# Substitutions in an antibody Fv against a transcriptional regulator

The target was a transcriptional regulator, possibly a single domain of it: MGRNHEKLHNNLEEHRKASGYTQQDLSLAADVSRKSINAIENGIYIPSTVLALKIAKTLNCTVEELFELPNLKKH

The starting Fv, numbered sequentially along each chain: VH: QVQLVESGGGVVQPGRSLRLSCAASGFTYTNAYMHWVRQAPGKGLEWVAVMILNVDYKDYVDSVKGRFTISRDNSKNTLYLQMNRLRAEDTAVYYCARKDVGSRRKKGKLDYFIEIVWGQGTTVTVSS VL: DIQMTQSPSSLSASVGDRVTITCRASQGVENFLGWYQQKPGKAPKRLIYAASKLDSGVPSRFSGSGSGTEFTLTISSVQPEDFVTYYCLQAFSWPLTFGGGTKVEIK

In silico complex, binder last:
Amino acid sequence: MGRNHEKLHNNLEEHRKASGYTQQDLSLAADVSRKSINAIENGIYIPSTVLALKIAKTLNCTVEELFELPNLKKH
Amino acid sequence: QVQLVESGGGVVQPGRSLRLSCAASGFTYTNAYMHWVRQAPGKGLEWVAVMILNVDYKDYVDSVKGRFTISRDNSKNTLYLQMNRLRAEDTAVYYCARKDVGSRRKKGKLDYFIEIVWGQGTTVTVSS
Amino acid sequence: DIQMTQSPSSLSASVGDRVTITCRASQGVENFLGWYQQKPGKAPKRLIYAASKLDSGVPSRFSGSGSGTEFTLTISSVQPEDFVTYYCLQAFSWPLTFGGGTKVEIK
Repeated sequence: MGRNHEKLHNNLEEHRKASGYTQQDLSLAADVSRKSINAIENGIYIPSTVLALKIAKTLNCTVEELFELPNLKKH
Repeated sequence: QVQLVESGGGVVQPGRSLRLSCAASGFTYTNAYMHWVRQAPGKGLEWVAVMILNVDYKDYVDSVKGRFTISRDNSKNTLYLQMNRLRAEDTAVYYCARKDVGSRRKKGKLDYFIEIVWGQGTTVTVSS
Repeated sequence: DIQMTQSPSSLSASVGDRVTITCRASQGVENFLGWYQQKPGKAPKRLIYAASKLDSGVPSRFSGSGSGTEFTLTISSVQPEDFVTYYCLQAFSWPLTFGGGTKVEIK
């Protein structure tokens, strides 16, 4: 979590559940520890670019669907 | 379509061994979990063991740890449960079950499902 | 291990009655909860997955609700073929755990 950076808006849990993955399932499929998946979902850790791409590929979605900058301007 | 057919059940004395087989067809061996679940006569369902097909992961209910071993033969598309030192309490119908993991899209929209497919069961009776 | 507490263990109903069965999980299971029907001598048949989604070919009189720790199966108008046993199943974590079952009997 960056001190001078807005928190990542995080849709990982929503997409993981919609894809039928428990945290344990995603951990195994993406080759990532379950603690890391949990920490990402809880906003404690920001994943690396490689990790975000692996998770998105596993869930058959885009990185932008999973993680958003906290964009406070109207879109 | 996924089909699971169990075999290898029978009547045995306590202390003896049996090996159950679960022949699988109609699916790829990725992102799937294979389970053994049992049901004693007149009782509810009890999970026994799991094997995850893409990794070296196995786990067992405490009452069978050290006695039962789950394994598979990819060339025969078959899951096994080796049951050693059988006890009267192991008497049950044993089901093989597959849990799918993955997303499914309908009409371009993301759709979630958990697919658990069951075999017909094979009966194990342990009696003296 | 996640303990599933299913209630009631049995109930009596007449054809056309509304039947409600409840499962409570000892820990949150999100929506990884299924409802199964089992006829004597047969393997379990799934009715509901993801807590609330109706499986293919299952009559619309079956519905599921809940998330997290408390879940309900409802049969809006019980039919003669529904007088069998029902189980909930959590697939959130290992081991998979089942409710103790509910036998629905004809009154």

All structures and effects described here were computed by structure prediction, and none was measured.

## Step 1

As far as binding goes, heavy-chain p.Arg105Gly + light-chain p.Glu30Trp was predicted to be detrimental. Arg105, in CDR-H3, had hydrogen-bonded to the backbone of target Asn60. Glu30, in CDR-L1, had formed a salt bridge with target Arg16 and packed against Lys17, despite the like charge of nearby Glu13. Neither replacement could supply those side-chain polar interactions, and the variant could not be placed reliably. The starting design remained the current lead.

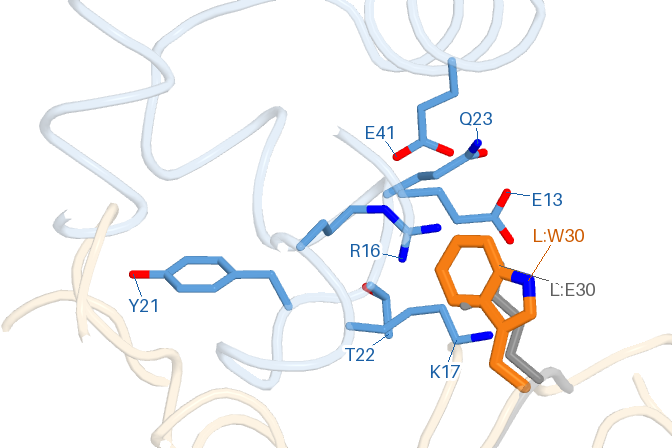
Light-chain p.Glu30Trp laid onto the earlier pose near target Glu13, Arg16 and Lys17, with the old side chain gray, the new one orange and target residues blue. Only one of the repeated predictions is pictured each time, with dashes for its possible hydrogen bonds; the description keeps to bonds found in a majority of the models.

## Step 2

Carrying heavy-chain p.Ser103Gln + light-chain p.Asn31Gln, the modelled complex appeared more stable, and this became the current lead. In CDR-H3, Ser103 had packed against target Ser19, whereas Gln103 only grazed Ser19 and Tyr21. Position 31, in CDR-L1, brushed target Lys17 with either side chain, and heavy-chain Tyr112 lost its packing on Lys17. These contacts did not explain the gain.

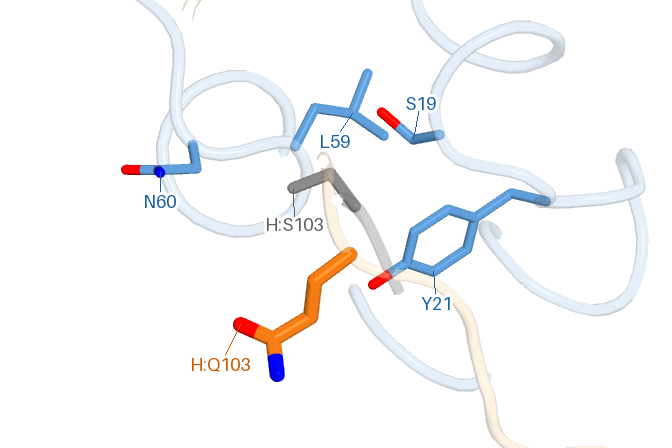
Heavy-chain p.Ser103Gln with target Ser19, Tyr21, Leu59 and Asn60.

## Step 3

After heavy-chain p.Tyr57Gln, the Fv was expected to bind about as before. This CDR-H2 tyrosine had no consistent target contact, and glutamine merely brushed target Leu28, so little seemed at stake in this pose. Heavy-chain Ile114 gained packing on target Gly20, but the substitution was not kept.

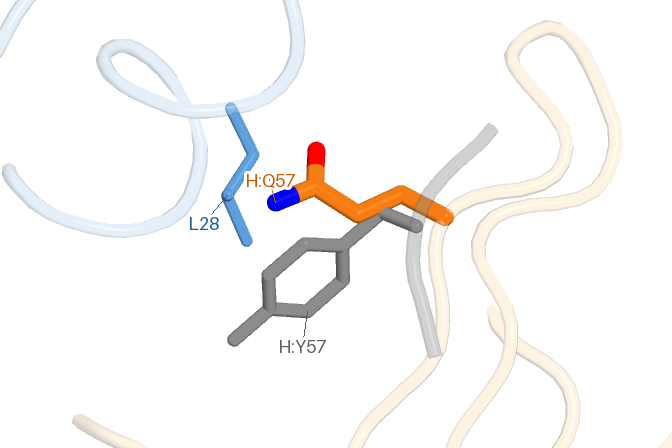
Heavy-chain p.Tyr57Gln beside target Leu28, with the old binder laid onto the new pose.

## Step 4

For heavy-chain p.Tyr33Trp + light-chain p.Glu30Arg, the computed verdict was a large loss, with no dependable pose. Tyr33, in CDR-H1, had hydrogen-bonded to target Asp25 and packed against Asp25 and Leu28; tryptophan is bulkier and lacks the hydroxyl. Arginine at 30 reversed the charge facing target Arg16 and Lys17, although Glu30 had also lain near the acidic Glu13 and Glu41. Either substitution could have been responsible.

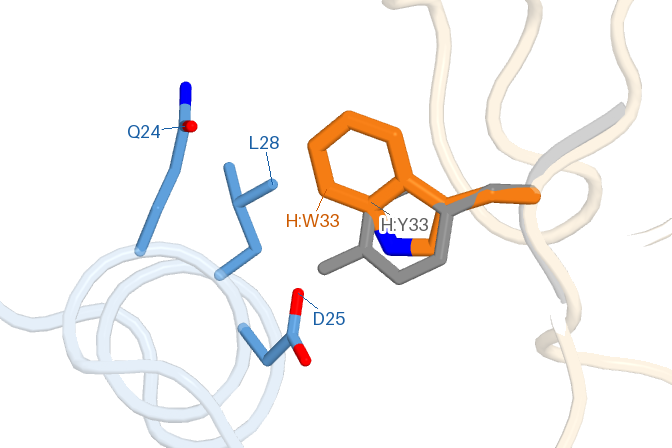
Heavy-chain p.Tyr33Trp laid onto the earlier pose near target Gln24, Asp25 and Leu28.

## Step 5

Carrying heavy-chain p.Tyr112Phe + light-chain p.Glu30Asp, the Fv was predicted to be a far weaker binder than the current lead, and its placement was again uncertain. Tyr112, in CDR-H3, had only skimmed target Ala18. Aspartate kept the charge at 30 but may have been too short to reach target Arg16, though the missing tyrosine hydroxyl could also have mattered.

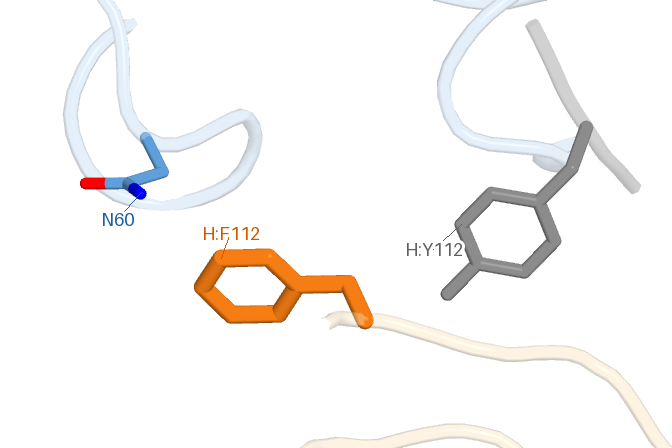
Heavy-chain p.Tyr112Phe laid onto the earlier pose, with target Asn60.

## Step 6

With light-chain p.Glu30Ala alone, predicted binding deteriorated sharply and no trustworthy pose emerged. Alanine removed the carboxylate that had paired with target Arg16 and most of the side chain that had rested on Lys17. I inferred that these interactions outweighed any repulsion from target Glu13 and Glu41, which also fitted the losses in the pairs containing tryptophan, arginine or aspartate here.

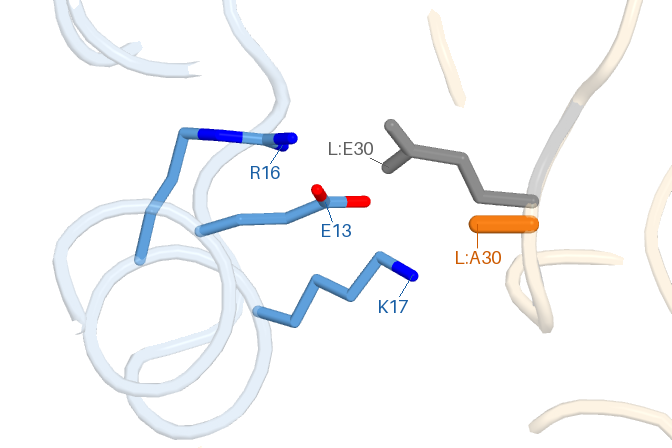
Light-chain p.Glu30Ala laid onto the earlier pose near target Glu13, Arg16 and Lys17.

## Step 7

For predicted binding, heavy-chain p.Leu110Tyr + light-chain p.Ala91Glu was beneficial, and both were carried forward. Leu110, in CDR-H3, had no stable contact in the current lead. Tyrosine hydrogen-bonded to target Asn11 and packed against Asn11, Glu14 and His15, a polar surface suited to a hydroxyl-bearing ring. Position 91, in CDR-L3, only grazed target Thr22 before and after.

The pose shifted. On the heavy chain, the Gly102 backbone gained hydrogen bonds to the target's Ser19 backbone and Asn60, and Tyr57 settled onto target Leu28. Tyr33 and Ile52 stopped packing there, and Lys99 lost its salt bridge to target Asp25. Neither substitution could be credited alone.

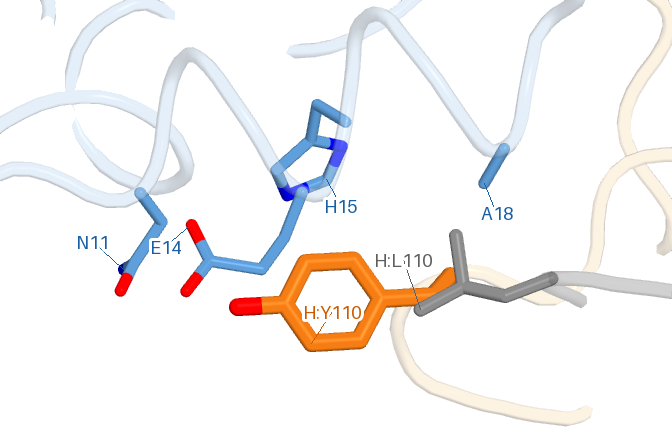
Heavy-chain p.Leu110Tyr with target Asn11, Glu14, His15 and Ala18.

## Step 8

Carrying heavy-chain p.Tyr57Glu + light-chain p.Phe32Ser, the modelled complex appeared less stable than the current lead and adopted a different pose. Glutamate gave up Tyr57's packing on the hydrophobic target Leu28. Phe32, in CDR-L1, had covered target Lys17, Gly20, Tyr21 and Thr22, whereas the small serine just reached Thr22. Losing either ring plausibly contributed.

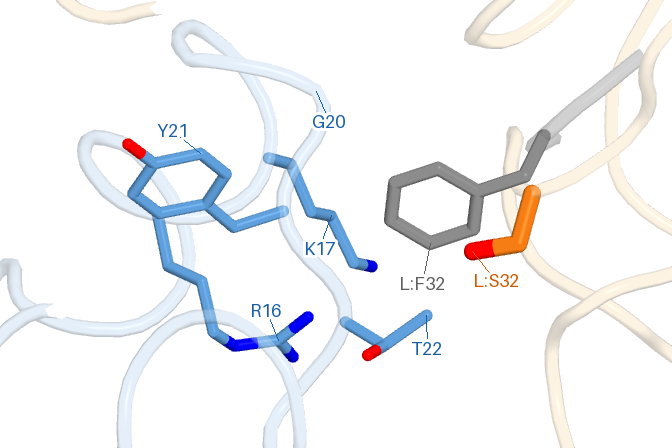
Light-chain p.Phe32Ser with target Lys17, Gly20, Tyr21 and Thr22.

## Step 9

After heavy-chain p.Ile52Met, the Fv was expected to bind more tightly, and it became the current lead. The CDR-H2 isoleucine had been in only marginal contact with target Asp25 and Leu28, while methionine packed against Leu28. Its longer, flexible, nonpolar side chain probably bridged the gap left by the earlier shift. Heavy-chain Tyr29 also gained a hydrogen bond to target Asn60.

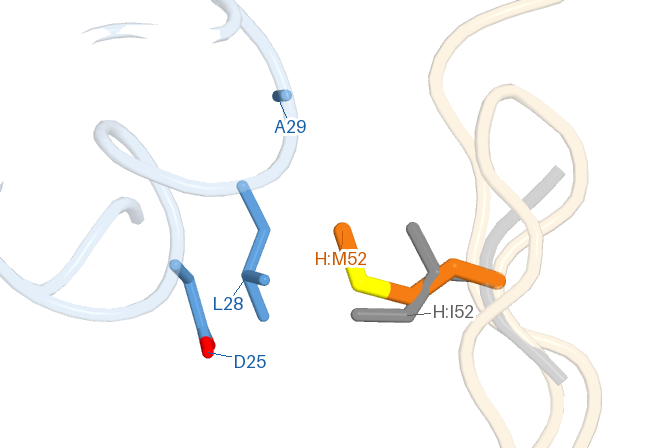
Heavy-chain p.Ile52Met with target Asp25, Leu28 and Ala29.

## Step 10

The computed verdict on light-chain p.Glu91Lys was a large loss. Both residues only brushed target Thr22, so direct contact did not explain it, but the pose moved. On the heavy chain, Tyr33 regained target Leu28, Lys99 regained Asp25, and Tyr110 packed on Ala18. Meanwhile, Tyr29, Val101 and Gly102 lost contacts with target Asn60, Gly20 and Ser19, respectively. The charge reversal may have acted indirectly, by altering how the loops sat.

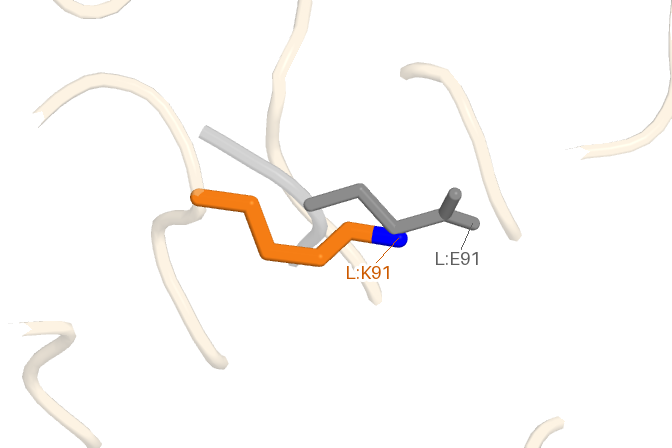
Light-chain p.Glu91Lys, with no target residue close enough to be drawn.

## Step 11

Carrying heavy-chain p.Val101Phe + p.Tyr110Leu, the Fv was predicted to be a much weaker binder than the current lead. Val101, in CDR-H3, had packed on target Gly20 and Tyr21; phenylalanine kept only Tyr21. Leu110 left the target's Asn11, Glu14 and His15 for Cys61. As the pose shifted, heavy-chain Tyr29 and Gly102 lost their hydrogen bonds. New polar contacts from heavy-chain Asn31, Gln103 and Arg105 to target Tyr21, Asn60 and Glu65, respectively, evidently did not compensate.

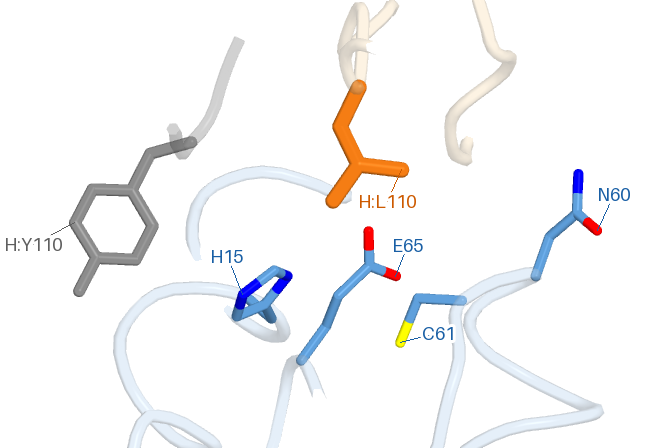
Heavy-chain p.Tyr110Leu with target His15, Asn60, Cys61 and Glu65, the old binder laid onto the new pose.

## Step 12

With heavy-chain p.Gly102Thr + light-chain p.Phe32Ser, predicted binding deteriorated severely, in a different pose. Threonine retained neither of Gly102's backbone hydrogen bonds to target Ser19 and Asn60, perhaps because a branched side chain hindered the close approach of CDR-H3. Ser32 packed only on target Thr22, abandoning the rest of phenylalanine's footprint. The two effects could not be separated.

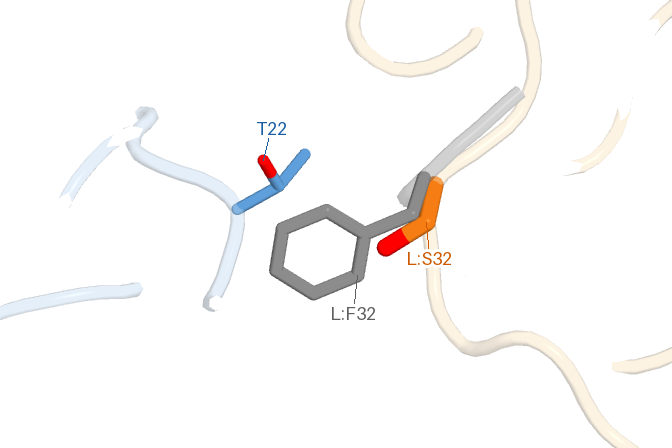
Light-chain p.Phe32Ser beside target Thr22, with the old binder laid onto the new pose.

## Step 13

As far as predicted binding goes, heavy-chain p.Val101Phe + p.Glu115Met was neutral, and the pair was not kept. Phe101 preserved valine's packing on target Gly20 and Tyr21 and added Asp25, while light-chain Trp94 lost its hydrogen bond to Asp25. Position 115, in CDR-H3, had no lasting contact with either residue. Phenylalanine thus seemed tolerable at 101, which pointed toward Leu110 in step 11 without proving it.

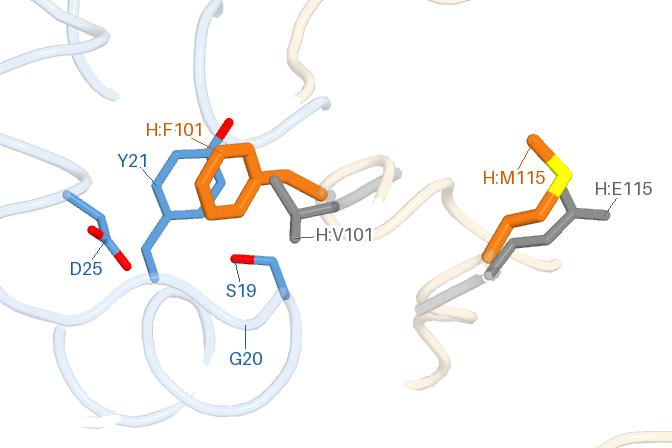
Heavy-chain p.Val101Phe + p.Glu115Met with target Ser19, Gly20, Tyr21 and Asp25.

## Step 14

Carrying heavy-chain p.Gln103Ser + p.Tyr110Leu, the modelled complex appeared less stable than the current lead. Gln103 had only skimmed target Asn60, whereas serine hydrogen-bonded to the Leu59 backbone and, through its own backbone, to Asn60. However, Leu110 traded tyrosine's contacts for packing on target Cys61 and Glu65. Heavy-chain Tyr29, Gly102 and Arg104 lost hydrogen bonds to Asn60, though Arg105 gained a salt bridge to Glu65. This again suggested a preference for tyrosine at 110.

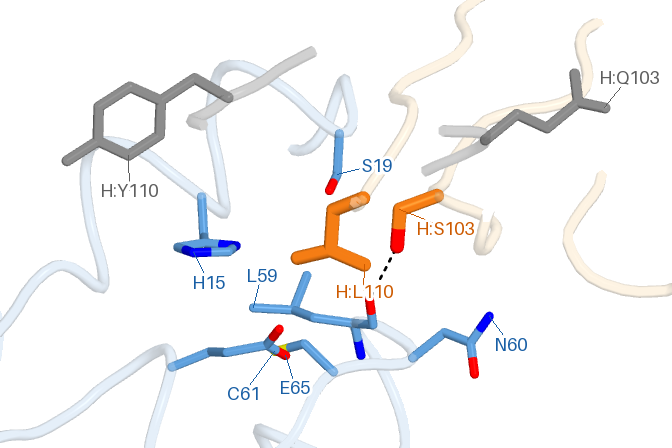
Heavy-chain p.Gln103Ser + p.Tyr110Leu with target His15, Leu59, Asn60, Cys61 and Glu65, the old binder laid onto the new pose.

## Step 15

After heavy-chain p.Arg104Ala, the Fv was expected to bind far more loosely. This CDR-H3 arginine had packed on target Asn60, hydrogen-bonded to its backbone and formed a salt bridge with Glu65. Alanine merely grazed Asn60. This single substitution tied the loss to Arg104, most likely through its reach and positively charged guanidinium group.

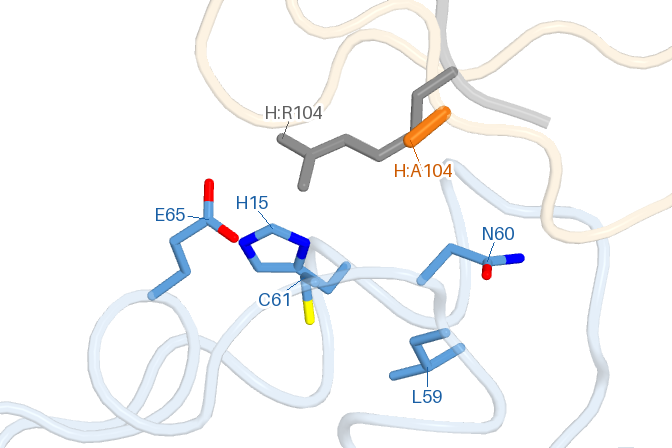
Heavy-chain p.Arg104Ala with target Leu59, Asn60, Cys61 and Glu65.

## Step 16

For heavy-chain p.Tyr29Thr + p.Arg104His, the computed verdict was a large loss. In CDR-H1, threonine lost Tyr29's hydrogen bond to target Asn60, and histidine, shorter than arginine and mostly uncharged, held none of Arg104's contacts. Heavy-chain Val101, Gly102 and Tyr112 also lost contacts with target Gly20, Asn60 and Leu59, respectively. Heavy-chain Arg105 and Tyr110 engaged target Glu65, apparently without making up the difference.

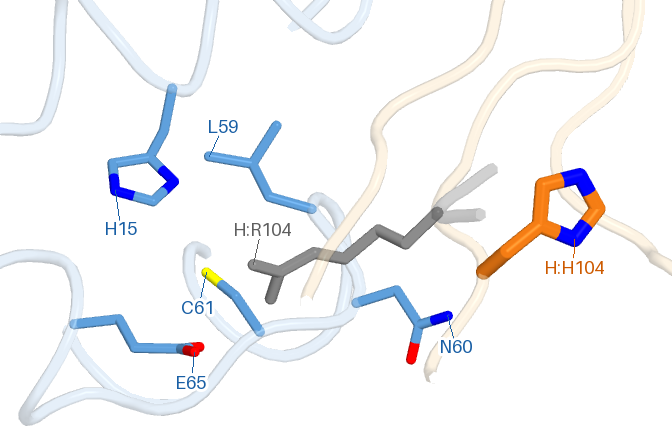
Heavy-chain p.Arg104His with target Leu59, Asn60, Cys61 and Glu65.

## Step 17

Carrying heavy-chain p.Tyr33Asn + light-chain p.Lys53Ile, the Fv was predicted to be a far weaker binder than the current lead. Asparagine lost Tyr33's hydrogen bond and packing with target Asp25, probably for lack of reach. In CDR-L2, isoleucine lost Lys53's slight touch on target Ala18. The pose shifted: heavy-chain Tyr29 left target Asn60 and Val101 left Gly20 and Tyr21, while Arg105 paired with Glu65. Tyr33 seemed the costlier loss, but it was never changed alone.

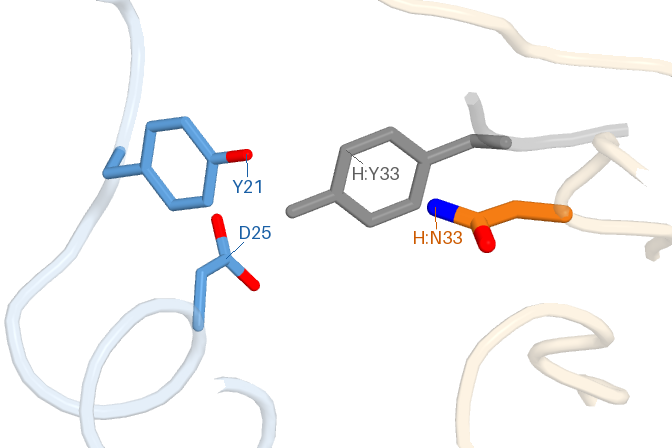
Heavy-chain p.Tyr33Asn with target Tyr21 and Asp25.

## The final design

The best design was that of step 9, carrying heavy-chain p.Ile52Met + p.Ser103Gln + p.Leu110Tyr and light-chain p.Asn31Gln + p.Ala91Glu. It was predicted to bind far better than the starting Fv, with moderate confidence in the interface.

Its sequence: VH: QVQLVESGGGVVQPGRSLRLSCAASGFTYTNAYMHWVRQAPGKGLEWVAVMMLNVDYKDYVDSVKGRFTISRDNSKNTLYLQMNRLRAEDTAVYYCARKDVGQRRKKGKYDYFIEIVWGQGTTVTVSS VL: DIQMTQSPSSLSASVGDRVTITCRASQGVEQFLGWYQQKPGKAPKRLIYAASKLDSGVPSRFSGSGSGTEFTLTISSVQPEDFVTYYCLQEFSWPLTFGGGTKVEIK

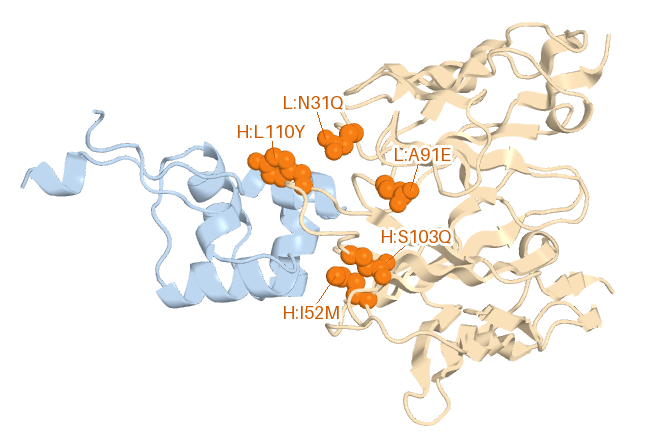
The whole final complex, with the target pale blue, the binder pale orange and side chains that differ from the start as orange spheres.

## What the predictions favored against this target

On the heavy chain, the predictions favored a long, positively charged arginine at 104 for target Asn60 and Glu65, and flexible methionine at 52 for Leu28, where Val55 and Tyr57 also packed. Single substitutions supported both preferences. Paired substitutions suggested keeping glycine at 102 for backbone hydrogen bonding, and tyrosines at 110 for target Asn11, Glu14 and His15, at 33 for Asp25 and at 29 for Asn60. Heavy-chain Tyr112 and Ile114 lay around target Ser19, and position 101 apparently accepted valine or phenylalanine over Gly20 and Tyr21.

On the light chain, they favored glutamate at 30, which paired with target Arg16 early and Lys17 in the final model, an aromatic ring at 32 across target Lys17 and Gly20 to Thr22, and glutamate over lysine at 91. Trp94 supplied a further hydrogen bond to target Asp25.

The predictions argued against shortening heavy-chain Arg104 or light-chain Glu30, reversing the charge at light-chain 91, and replacing contacting aromatics with smaller side chains. New contacts gained at the expense of these anchors did not rescue predicted binding.